# Antibody variants against the Fido domain of a mosquito Fic protein

The target was the Fido domain of the protein adenylyltransferase Fic from Culex quinquefasciatus. The site combined an extended loop with neighbouring helices, and the binder was an antibody Fv. All structures and binding outcomes here were computed, and none was measured in an assay.

Target sequence: ITLKDLLEIHRRVLGHVDPVEGGEFRRTQVYVGGHIPPGPGDLSILMSRFEGWLNAEQSFLMHPVRYAAMAHYKLVHIHPFSDGNGRTSRLLMNTLLMRAGYPPVIIQKQHRHKYYDYLQVANEGDIRPFVRFIAD

Starting design: VH: EVQLVQSGAEVKKPGESLKISCKGSGYTFIFFSVGWVRQMPGKGLEWMGIIYPLIQFERYSPSFQGQVTISADKSITTAYLQWSSLKASDTAMYYCARFTVSGGKSTIHWGQGTLVTVSS VL: DIVMTQTPLSSPVTLGQPASISCRSSQSLVDAKGRLFFYWLQQRPGQPPRLLIYEASNRASGVPDRFSGSGAGTDFTLKISRVEAEDVGVYYCMQLLGSTWTFGGGTKVEIK

In silico complex, binder last:
Amino acid sequence: ITLKDLLEIHRRVLGHVDPVEGGEFRRTQVYVGGHIPPGPGDLSILMSRFEGWLNAEQSFLMHPVRYAAMAHYKLVHIHPFSDGNGRTSRLLMNTLLMRAGYPPVIIQKQHRHKYYDYLQVANEGDIRPFVRFIAD
Amino acid sequence: EVQLVQSGAEVKKPGESLKISCKGSGYTFIFFSVGWVRQMPGKGLEWMGIIYPLIQFERYSPSFQGQVTISADKSITTAYLQWSSLKASDTAMYYCARFTVSGGKSTIHWGQGTLVTVSS
Amino acid sequence: DIVMTQTPLSSPVTLGQPASISCRSSQSLVDAKGRLFFYWLQQRPGQPPRLLIYEASNRASGVPDRFSGSGAGTDFTLKISRVEAEDVGVYYCMQLLGSTWTFGGGTKVEIK
């Protein structure tokens, strides 16, 4: 997955709603999920590093579900777009899951807090609760 | 409860190295940035830089770029501020801070401060 | 970077009288949705700073209603309607809109 692919996914996510902003990095500071993401002046380098991480051999050594979930959360954390970050991040995760032979996942709004909690436990070394949550 | 607990006061000589810590608890550490703030004796607050642990990204104030290193260890939920060679002018109080928004309300959690004294 | 200019540097106040602190930013701190990335901090003697006012006008938890903030864009004001002994300290404005955090120079409030 390249940065160009991510921009194209975002462009399609916003195609009906905001064709001008589709595929464009945000130019303003925002709040996301209780945090302030990096400022707009850092987005180009952070997205380049994210592309590098996505395609690094070291990244492919982790469990495919953890890899897909980390890709999703890293993109949400950077928050490169003015809108559509959530949908774009979920599409990325599901693309990576399907490439690894897993079914796509739909995380309903009422389950999002569990998703983040299990991801943190996985980051601390125990992926089993997160894998179990995704398999459901 | 969200807490940021900093390492204890340090008394150092010019030229020595130092690494001070800020341990976060009561929240998911990697999902939030940690900022570092300096306050020289009798002076105001100065932003030194910030780290985003999940994406391993540090942004420094221009005044501090190349003067300090900010890092984090996700496994022990700790952020660090580090000097390779201290100067007397590094004598100051150092705070770590975490900005969050929950339910539309902004909150800043501050560490208790680490006093660093650098003298001959 | 966004420069924050704070006045006055010192505000000696008779107990029970009002105090007013101004802060000006070098550029607008409002986003397209009208959210203000402007904050007031209070630092009592010997203590870490604490958040007093967020988004220019909202009191943080536990902040008495004698504190009020106002302003839009580039000009912001913190008012204390009746200064009490516990209000002694240094007040800082702060912005989070840019890629760097910046603070005003501080205003010392003291009882004369």
């Amino acid at each position: 997955i390249t940065l160009k692919d991510l921009l194209e996914i975002h462009r399609r996510v916003l195609g009906h709603v905001d064709p001008v902003e589709g595929g464009e990095f945000r130019r303003t500071q925002v709040y996301v999920g209780g945090h302030i993401p990096p400022g707009p002046g850092d987005l180009s380098i952070l997205m380049s590093r994210f592309e590098g991480w996505l395609n690094a051999e070291q990244s492919f050594l982790m469990h495919p579900v953890r890899y897909a979930a980390m890709a999703h959360y890293k993109l949400v954390h950077i928050h490169p777009f003015s809108d559509g970050n959530g949908r774009t991040s979920r599409l990325l995760m599901n693309t990576l899951l399907m490439r690894a032979g897993y079914p796509p996942v739909i995380i309903q709004k009422q389950h999002r807090h569990k998703y983040y909690d299990y991801l943190q436990v996985a980051n601390e070394g125990d992926i089993r609760p997160f894998v179990r949550f995704i398999a459901d | 409860e969200v807490q940021l607990v900093q390492s204890g006061a340090e008394v150092k000589k010019p030229g020595e190295s130092l690494k001070i810590s800020c341990k976060g608890s009561g929240y998911t550490f990697i999902f939030f940035s940690v900022g570092w703030v300096r306050q020289m004796p009798g002076k105001g607050l100065e932003w030194m830089g910030i780290i985003y642990p999940l994406i391993q990204f540090e942004r420094y104030s221009p005044s501090f770029q190349g003067q300090v290193t900010i890092s984090a260890d996700k496994s022990i939920t700790t952020a660090y501020l580090q000097w390779s060679s201290l100067k007397a002018s590094d004598t100051a109080m150092y705070y770590c801070a975490r900005f969050t928004v929950s339910g539309g309300k902004s909150t800043i959690h501050w560490g208790q401060g680490t006093l660093v004294t650098v003298s001959s | 970077d966004i420069v924050m200019t704070q006045t006055p540097l010192s505000s000696p106040v008779t107990l029970g009288q009002p105090a007013s602190i101004s802060c000006r930013s070098s550029q607008s701190l409002v986003d397209a949705k009208g959210r203000l990335f402007f904050y007031w901090l209070q630092q009592r003697p010997g203590q870490p700073p604490r958040l007093l006012i967020y988004e220019a006008s909202n009191r943080a938890s536990g902040v008495p209603d004698r504190f009020s903030g106002s302003g839009a864009g580039t000009d912001f004001t913190l008012k204390i309607s009746r200064v009490e002994a516990e209000d002694v300290g240094v007040y800082y404005c702060m912005q989070l809109l840019g890629s760097t955090w910046t603070f005003g120079g501080g205003t010392k409030v003291e009882i004369k």

Numbering is sequential along each chain. Antibody residues are marked heavy-chain or light-chain, and unmarked residues belong to the target. Each round was built on and compared with the current lead, initially the starting design.

## The heavy-chain loops and light-chain rim

Round 1 combined heavy-chain T28N, Q56D and V101I. The threonine had rested on Gln120, the glutamine had grazed Arg49, and the valine had contacted Tyr31 and Gly34. The variant was predicted to bind slightly more tightly and became the current lead. Heavy-chain Asp56 gained a backbone hydrogen bond to Arg49, and the isoleucine kept the valine's contacts, while CDR-H1 lost several. A negative charge near arginine may have helped, though that mutation was not isolated.

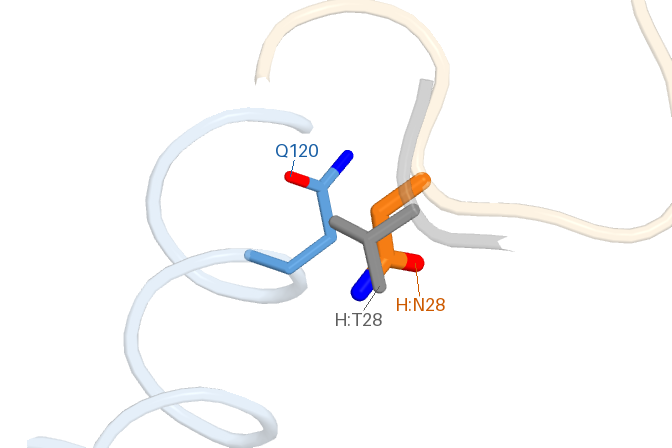
Heavy-chain T28N beside Gln120, with the old side chain gray, the new one orange and the target blue. The close-ups each come from a single predicted structure, whose polar contacts are dashed; the text counts only contacts that most of the models share.

Round 2 made heavy-chain T100S near Gly34, with light-chain L96N and G98N. The leucine had packed against Ile36, and the glycine had skimmed Gln29. Predicted binding was about the same, so the lead stayed. All three replacements made only faint contact, suggesting that the lost packing was dispensable or offset elsewhere.

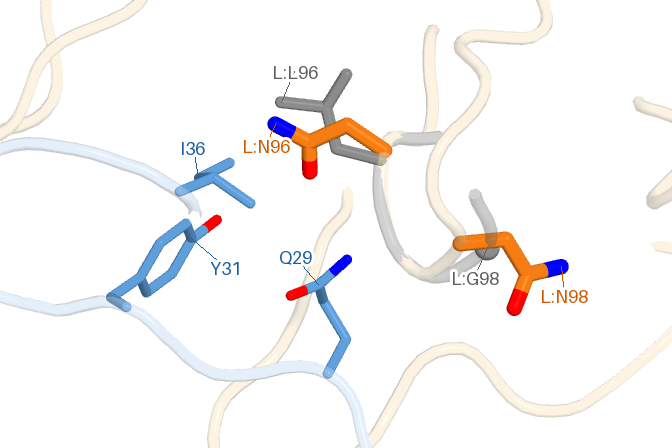
Light-chain L96N and G98N with Gln29, Tyr31 and Ile36.

In round 3, light-chain L96N accompanied heavy-chain I30L and F31R, where the isoleucine had lacked a steady partner and the phenylalanine had leaned on Tyr73. The prediction hardly moved. Heavy-chain Leu30 reached Tyr73, Gln120 and Asn123, and the arginine kept Tyr73 while bonding to the Gly33 backbone. Losing the Arg49 bond and some Ile36 packing may have cancelled these gains.

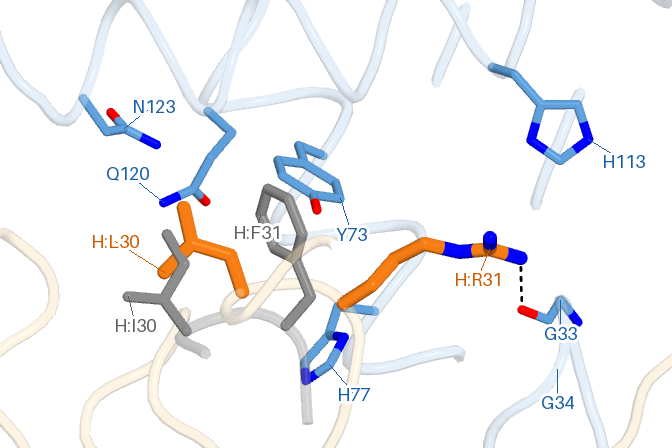
Heavy-chain F31R and I30L among Gly33, Tyr73, Gln120 and Asn123.

Round 4 introduced heavy-chain F31G and D56F and light-chain E55Y, at positions touching Tyr73, Arg49 and, faintly, Tyr31. Predicted affinity stayed level. The antibody shifted, and heavy-chain Gly31 formed a backbone hydrogen bond to Tyr73. Heavy-chain Phe56 retained the backbone bond to Arg49, which therefore did not require aspartate.

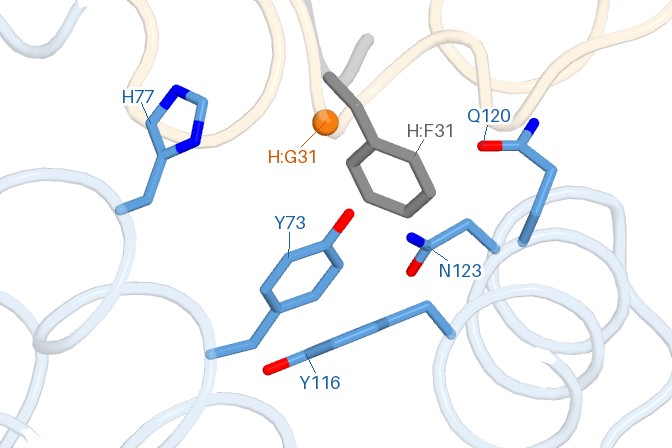
Heavy-chain F31G with Tyr73, His77, Tyr116, Gln120 and Asn123.

Heavy-chain N28W, F57Y and I101V followed in round 5. The asparagine had no stable contact, the phenylalanine lay against Asp42 and Leu46, and the isoleucine met Tyr31 and Gly34. This variant was predicted to bind more weakly and was dropped. The tryptophan reached Gly125, Asp126 and Ile127, and the tyrosine hydrogen-bonded to Asp42, so the contacts did not explain the loss.

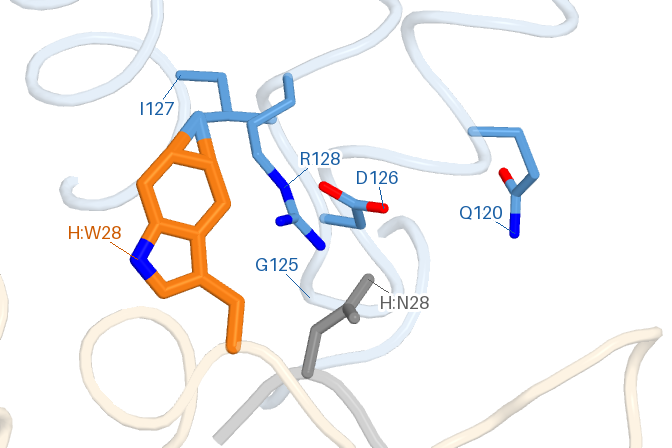
Heavy-chain N28W near Gly125, Asp126 and Ile127.

## The target loop around Tyr31

Round 6 joined heavy-chain I101V, beside Tyr31 and Gly34, to light-chain F37W and L96D. The phenylalanine had covered Gln29 and Tyr31, and the leucine Ile36. The result was predicted to bind far more weakly. Valine and tryptophan preserved their positions' contacts, but aspartate scarcely reached Ile36, and CDR-H2 lost bonds to Lys74 and Arg49. Since asparagine had been tolerated at light-chain position 96, placing a charge beside hydrophobic Ile36 was a plausible, unisolated cause.

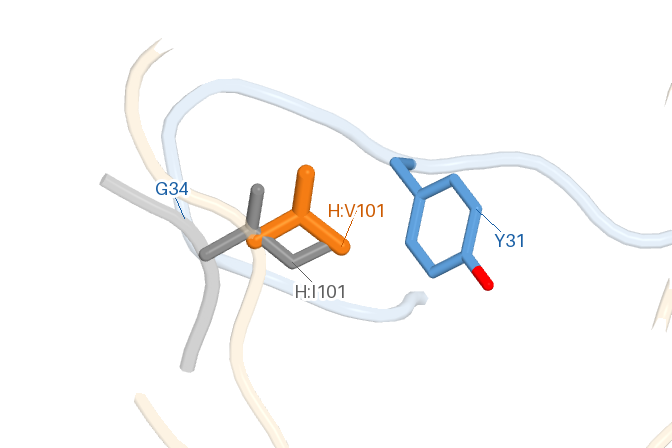
Heavy-chain I101V beside Tyr31 and Gly34.

Round 7 tested light-chain D31G, R35N and L96N, whose original residues had brushed Gln29, packed against Tyr31 and covered Ile36, respectively. No clear change in binding was predicted. Light-chain Asn35 kept Tyr31, while light-chain Ala32 paired backbones with Gln29 and touched Val30. Heavy-chain losses at Lys74 and Arg49 may have offset that closer fit.

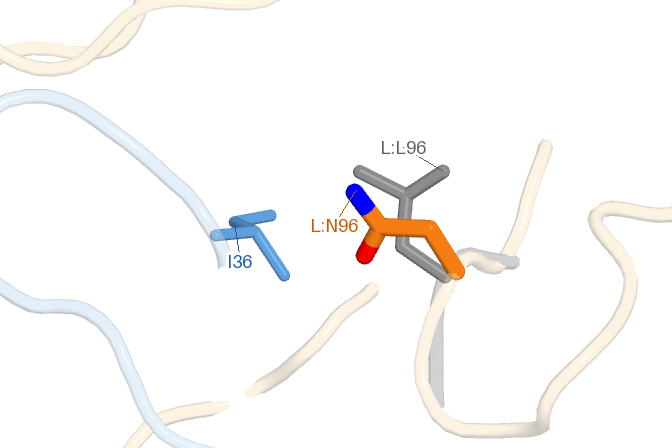
Light-chain L96N next to Ile36.

Round 8 made one mutation, light-chain L36Y, at a leucine that had only grazed Tyr31. It was predicted to bind more tightly and became the current lead. The new residue made a backbone hydrogen bond to Tyr31, while light-chain Phe37 gained Val30 and light-chain Glu55 gained Tyr31. The benefit probably came from how CDR-L1 settled, more than from direct contact by the new ring.

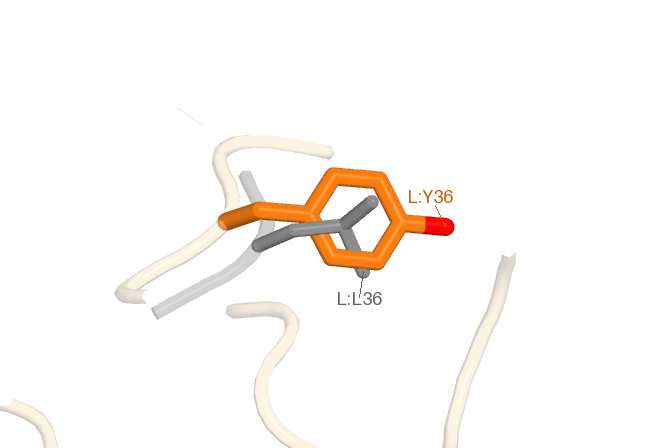
Light-chain L36Y, with no target residue near enough to be drawn.

In round 9, heavy-chain S106V replaced a CDR-H3 serine with no lasting target contact. Computed binding roughly matched the lead's, and the mutation was not kept. The valine just reached Tyr31, and small gains elsewhere were perhaps balanced by losing the bond from light-chain Tyr36 to Tyr31.

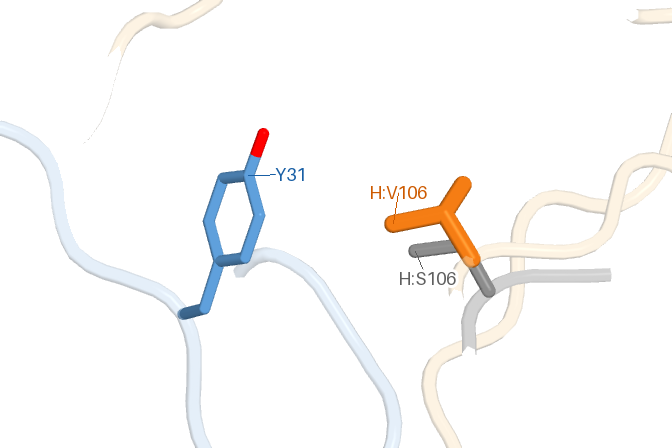
Heavy-chain S106V near Tyr31.

Light-chain L97P, in round 10, removed a CDR-L3 leucine that had lain against Gln29. Predicted binding was essentially unchanged. Proline kept only a glancing contact, suggesting that this packing contributed little.

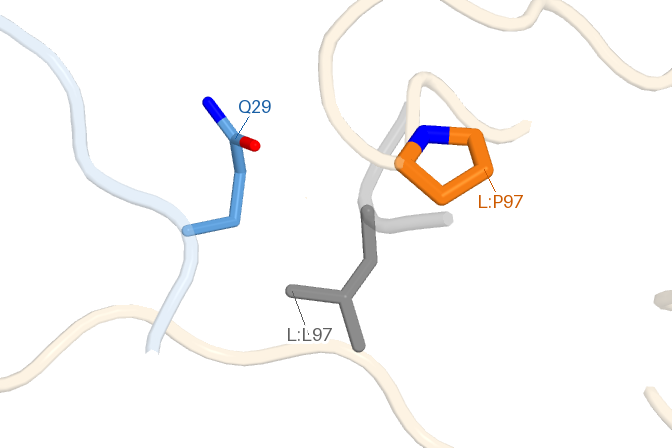
Light-chain L97P beside Gln29.

Round 11 combined heavy-chain T100S, near Gly34, with light-chain Y36L and G98N. The tyrosine had bonded to Tyr31, while the glycine had no steady partner. The prediction was again level. Light-chain Leu36 lost that bond and light-chain Asn98 gained a backbone bond to Gln29, possibly an even exchange.

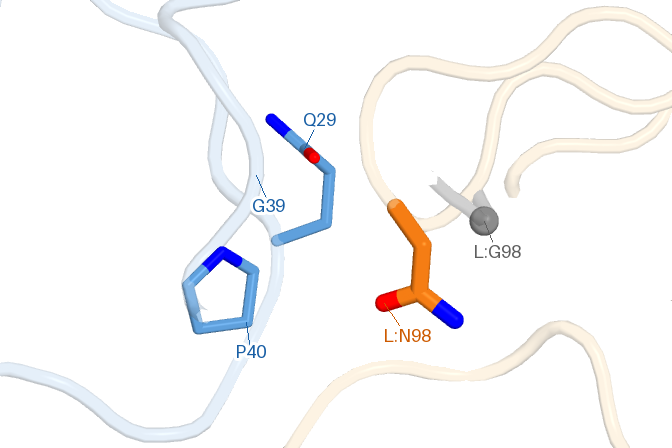
Light-chain G98N with Gln29, Gly39 and Pro40.

Round 12 brought together heavy-chain S106V and light-chain D31G and Y36L. The serine had been out of contact, the aspartate had skimmed Gln29, and the tyrosine had bonded to Tyr31. Predicted to bind more tightly, this variant became the current lead. Light-chain Leu36 kept the Tyr31 bond, and light-chain Ala32 engaged Gln29 and Val30 as in round 7. Glycine's flexibility may have let the backbones pair, but each mutation had appeared earlier without benefit, so the credit belonged to the combination.

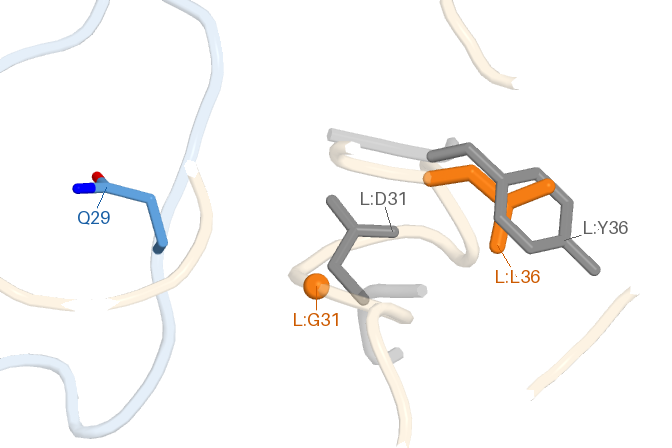
Light-chain Y36L and D31G with Gln29.

Round 13 made heavy-chain F31N, at the Tyr73 contact, with light-chain A32S and F37W. The alanine had held Gln29 and Val30, and light-chain Phe37 had spanned both plus Tyr31 and Ile36. Predicted affinity barely differed. The asparagine hydrogen-bonded to Tyr73, the serine switched to Thr28, and the tryptophan lost Ile36. New polar bonds may have compensated for lost packing.

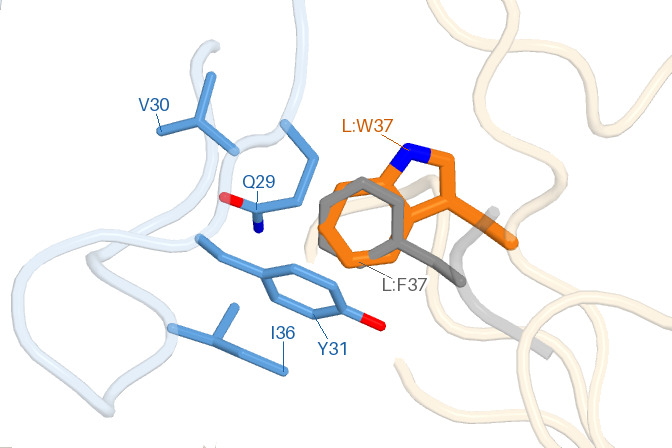
Light-chain F37W with Gln29, Val30, Tyr31 and Ile36.

Round 14 altered the same light-chain contacts with A32S and F37Y, adding heavy-chain F57Y over Asp42 and Leu46. This design was predicted to bind far more weakly. All three replacements formed hydrogen bonds, but light-chain Tyr37 lost Ile36 and light-chain Leu36 lost its Tyr31 bond. Stripping water from the tyrosine hydroxyls may have cost more than their bonds returned. Heavy-chain F57Y had also featured in round 5, though never alone.

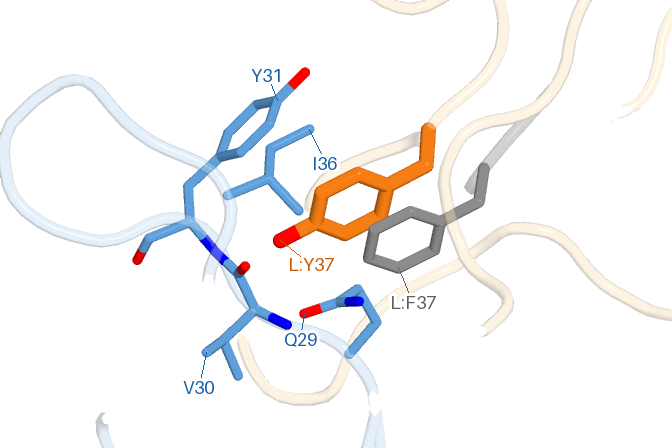
Light-chain F37Y with Gln29, Val30, Tyr31 and Ile36.

## CDR-H3 and the edges of the site

Round 15 comprised heavy-chain F99I and light-chain G31Q and E55M. The phenylalanine had bridged Tyr31 and Ile36, the glycine had brushed Gln29, and the glutamate had met Tyr31. The variant was predicted to bind slightly more weakly. Methionine kept Tyr31, but isoleucine made only faint contacts. Glutamine engaged Thr28 and Gln29 while light-chain Ala32 lost its hold. Losing either the aromatic packing or the backbone pairing could have been responsible.

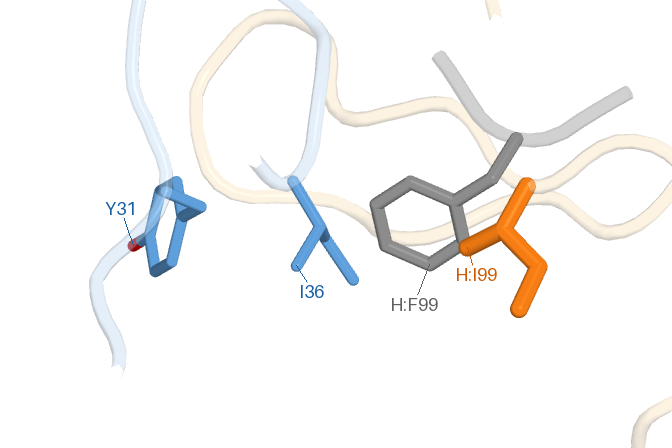
Heavy-chain F99I with Tyr31 and Ile36.

Round 16 isolated heavy-chain I101V, where isoleucine had packed against Tyr31 and Gly34. Modelled binding held steady. Valine retained Tyr31 and the backbone bond to Gly34, suggesting that this mutation had contributed little to the losses in rounds 5 and 6.

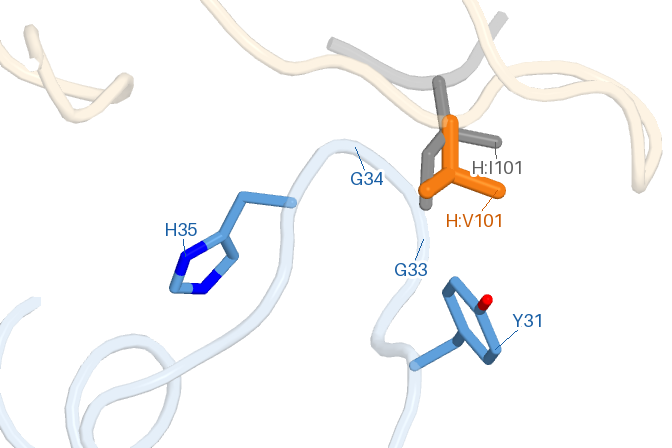
Heavy-chain I101V with Tyr31, Gly33, Gly34 and His35.

Round 17 rebuilt CDR-H1 with heavy-chain I30H, F31M and F32E. The middle residue had rested on Tyr73, and its neighbours had grazed Asn123 and Gly34. It was predicted to bind more weakly, though with some doubt. Histidine bonded to His77, methionine found no steady partner, and heavy-chain Tyr52 lost Pro37. Removing two aromatic rings and adding a charge may have unsettled the loop.

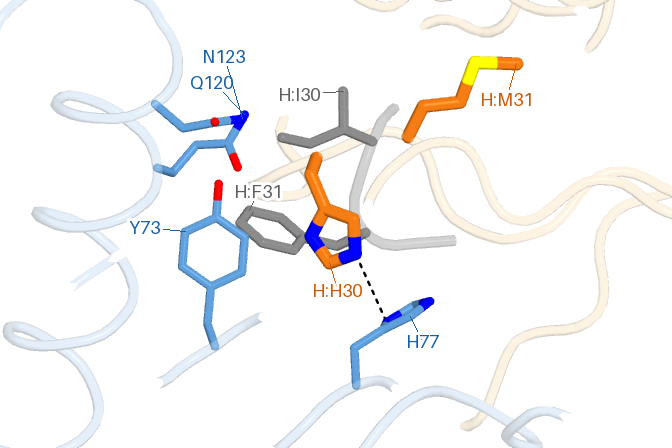
Heavy-chain I30H and F31M with Tyr73, His77, Gln120 and Asn123.

In round 18, light-chain S99H replaced a serine lightly touching Gly39 and Asp42. The mutant was predicted to bind slightly more weakly. Histidine packed against Asp42, but heavy-chain Phe99 lost Ile36, so the added bulk may have disturbed nearby packing.

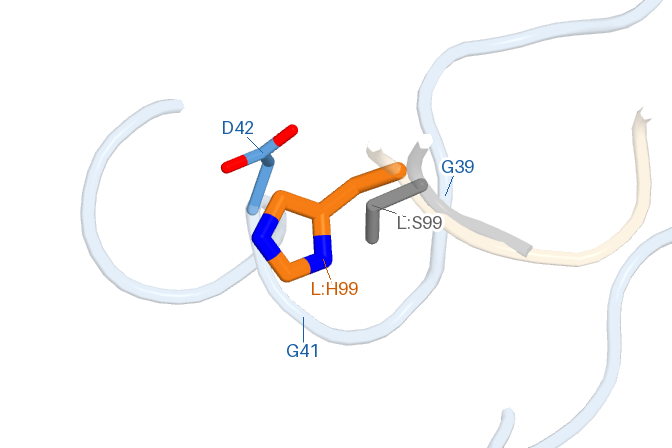
Light-chain S99H near Gly39, Gly41 and Asp42.

Round 19 made heavy-chain T100S and I101V with light-chain R35K. The threonine had bonded to the Gly34 backbone, and the other two had packed against Tyr31. Predicted binding was comparable, and the lead stayed. Serine lost the bond, but valine and lysine preserved the packing, as might be expected of conservative replacements.

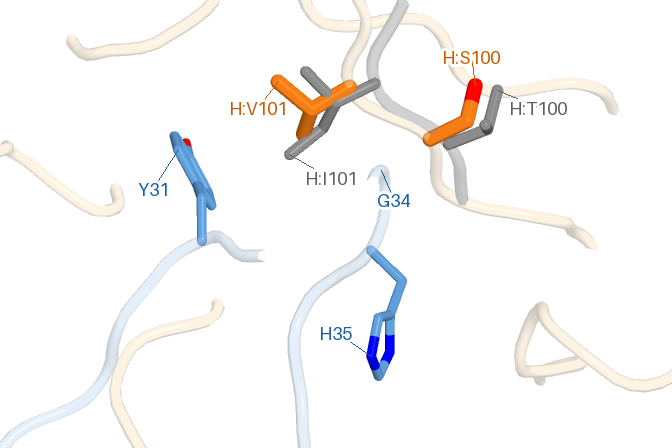
Heavy-chain I101V and T100S with Tyr31, Gly34 and His35.

## The whole interface

The best design was the round 12 lead, predicted to bind far more tightly than the start, with moderate confidence in its modelled interface. It carried heavy-chain T28N, Q56D, V101I and S106V and light-chain D31G.

Final design: VH: EVQLVQSGAEVKKPGESLKISCKGSGYNFIFFSVGWVRQMPGKGLEWMGIIYPLIDFERYSPSFQGQVTISADKSITTAYLQWSSLKASDTAMYYCARFTISGGKVTIHWGQGTLVTVSS VL: DIVMTQTPLSSPVTLGQPASISCRSSQSLVGAKGRLFFYWLQQRPGQPPRLLIYEASNRASGVPDRFSGSGAGTDFTLKISRVEAEDVGVYYCMQLLGSTWTFGGGTKVEIK

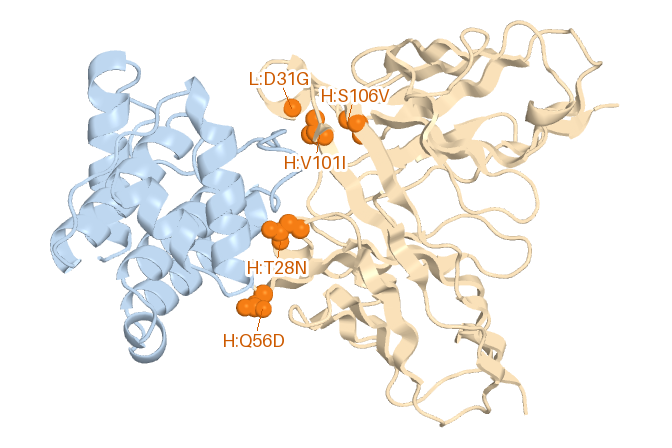
The final complex, with the target pale blue, the antibody pale orange and side chains differing from the start as orange spheres.

On the target loop, the predictions favored enclosing Tyr31 and Ile36 with the rings of heavy-chain Phe99 and light-chain Phe37, alongside isoleucine or valine at heavy-chain position 101 and a hydrogen bond from light-chain Tyr39. They also favored backbone bonds to Gln29, Tyr31 and Gly34, with light-chain Gly31 and light-chain Ala32 accompanying the Gln29 pairing.

On the helices, the favored design set hydrophobic heavy-chain residues Leu54, Ile55 and Phe57 against a patch including Leu46, Tyr73, Lys74, His77 and Ile78. Heavy-chain Arg59 formed a salt bridge with Asp42, and heavy-chain Tyr52 covered nearby Pro37 and Pro38. Of these antibody residues, only the phenylalanine was varied, so the others' importance was inferred from contacts. Heavy-chain position 31 tolerated varied residues that still reached Tyr73.

The predictions mildly disfavored histidine at light-chain position 99. Within combinations, they disfavored aspartate at light-chain position 96, tyrosine at heavy-chain position 57 or light-chain position 37, and loss of the heavy-chain Phe99 ring. Overall, they favored preserved nonpolar packing and close backbone pairing over additional side-chain hydrogen bonds.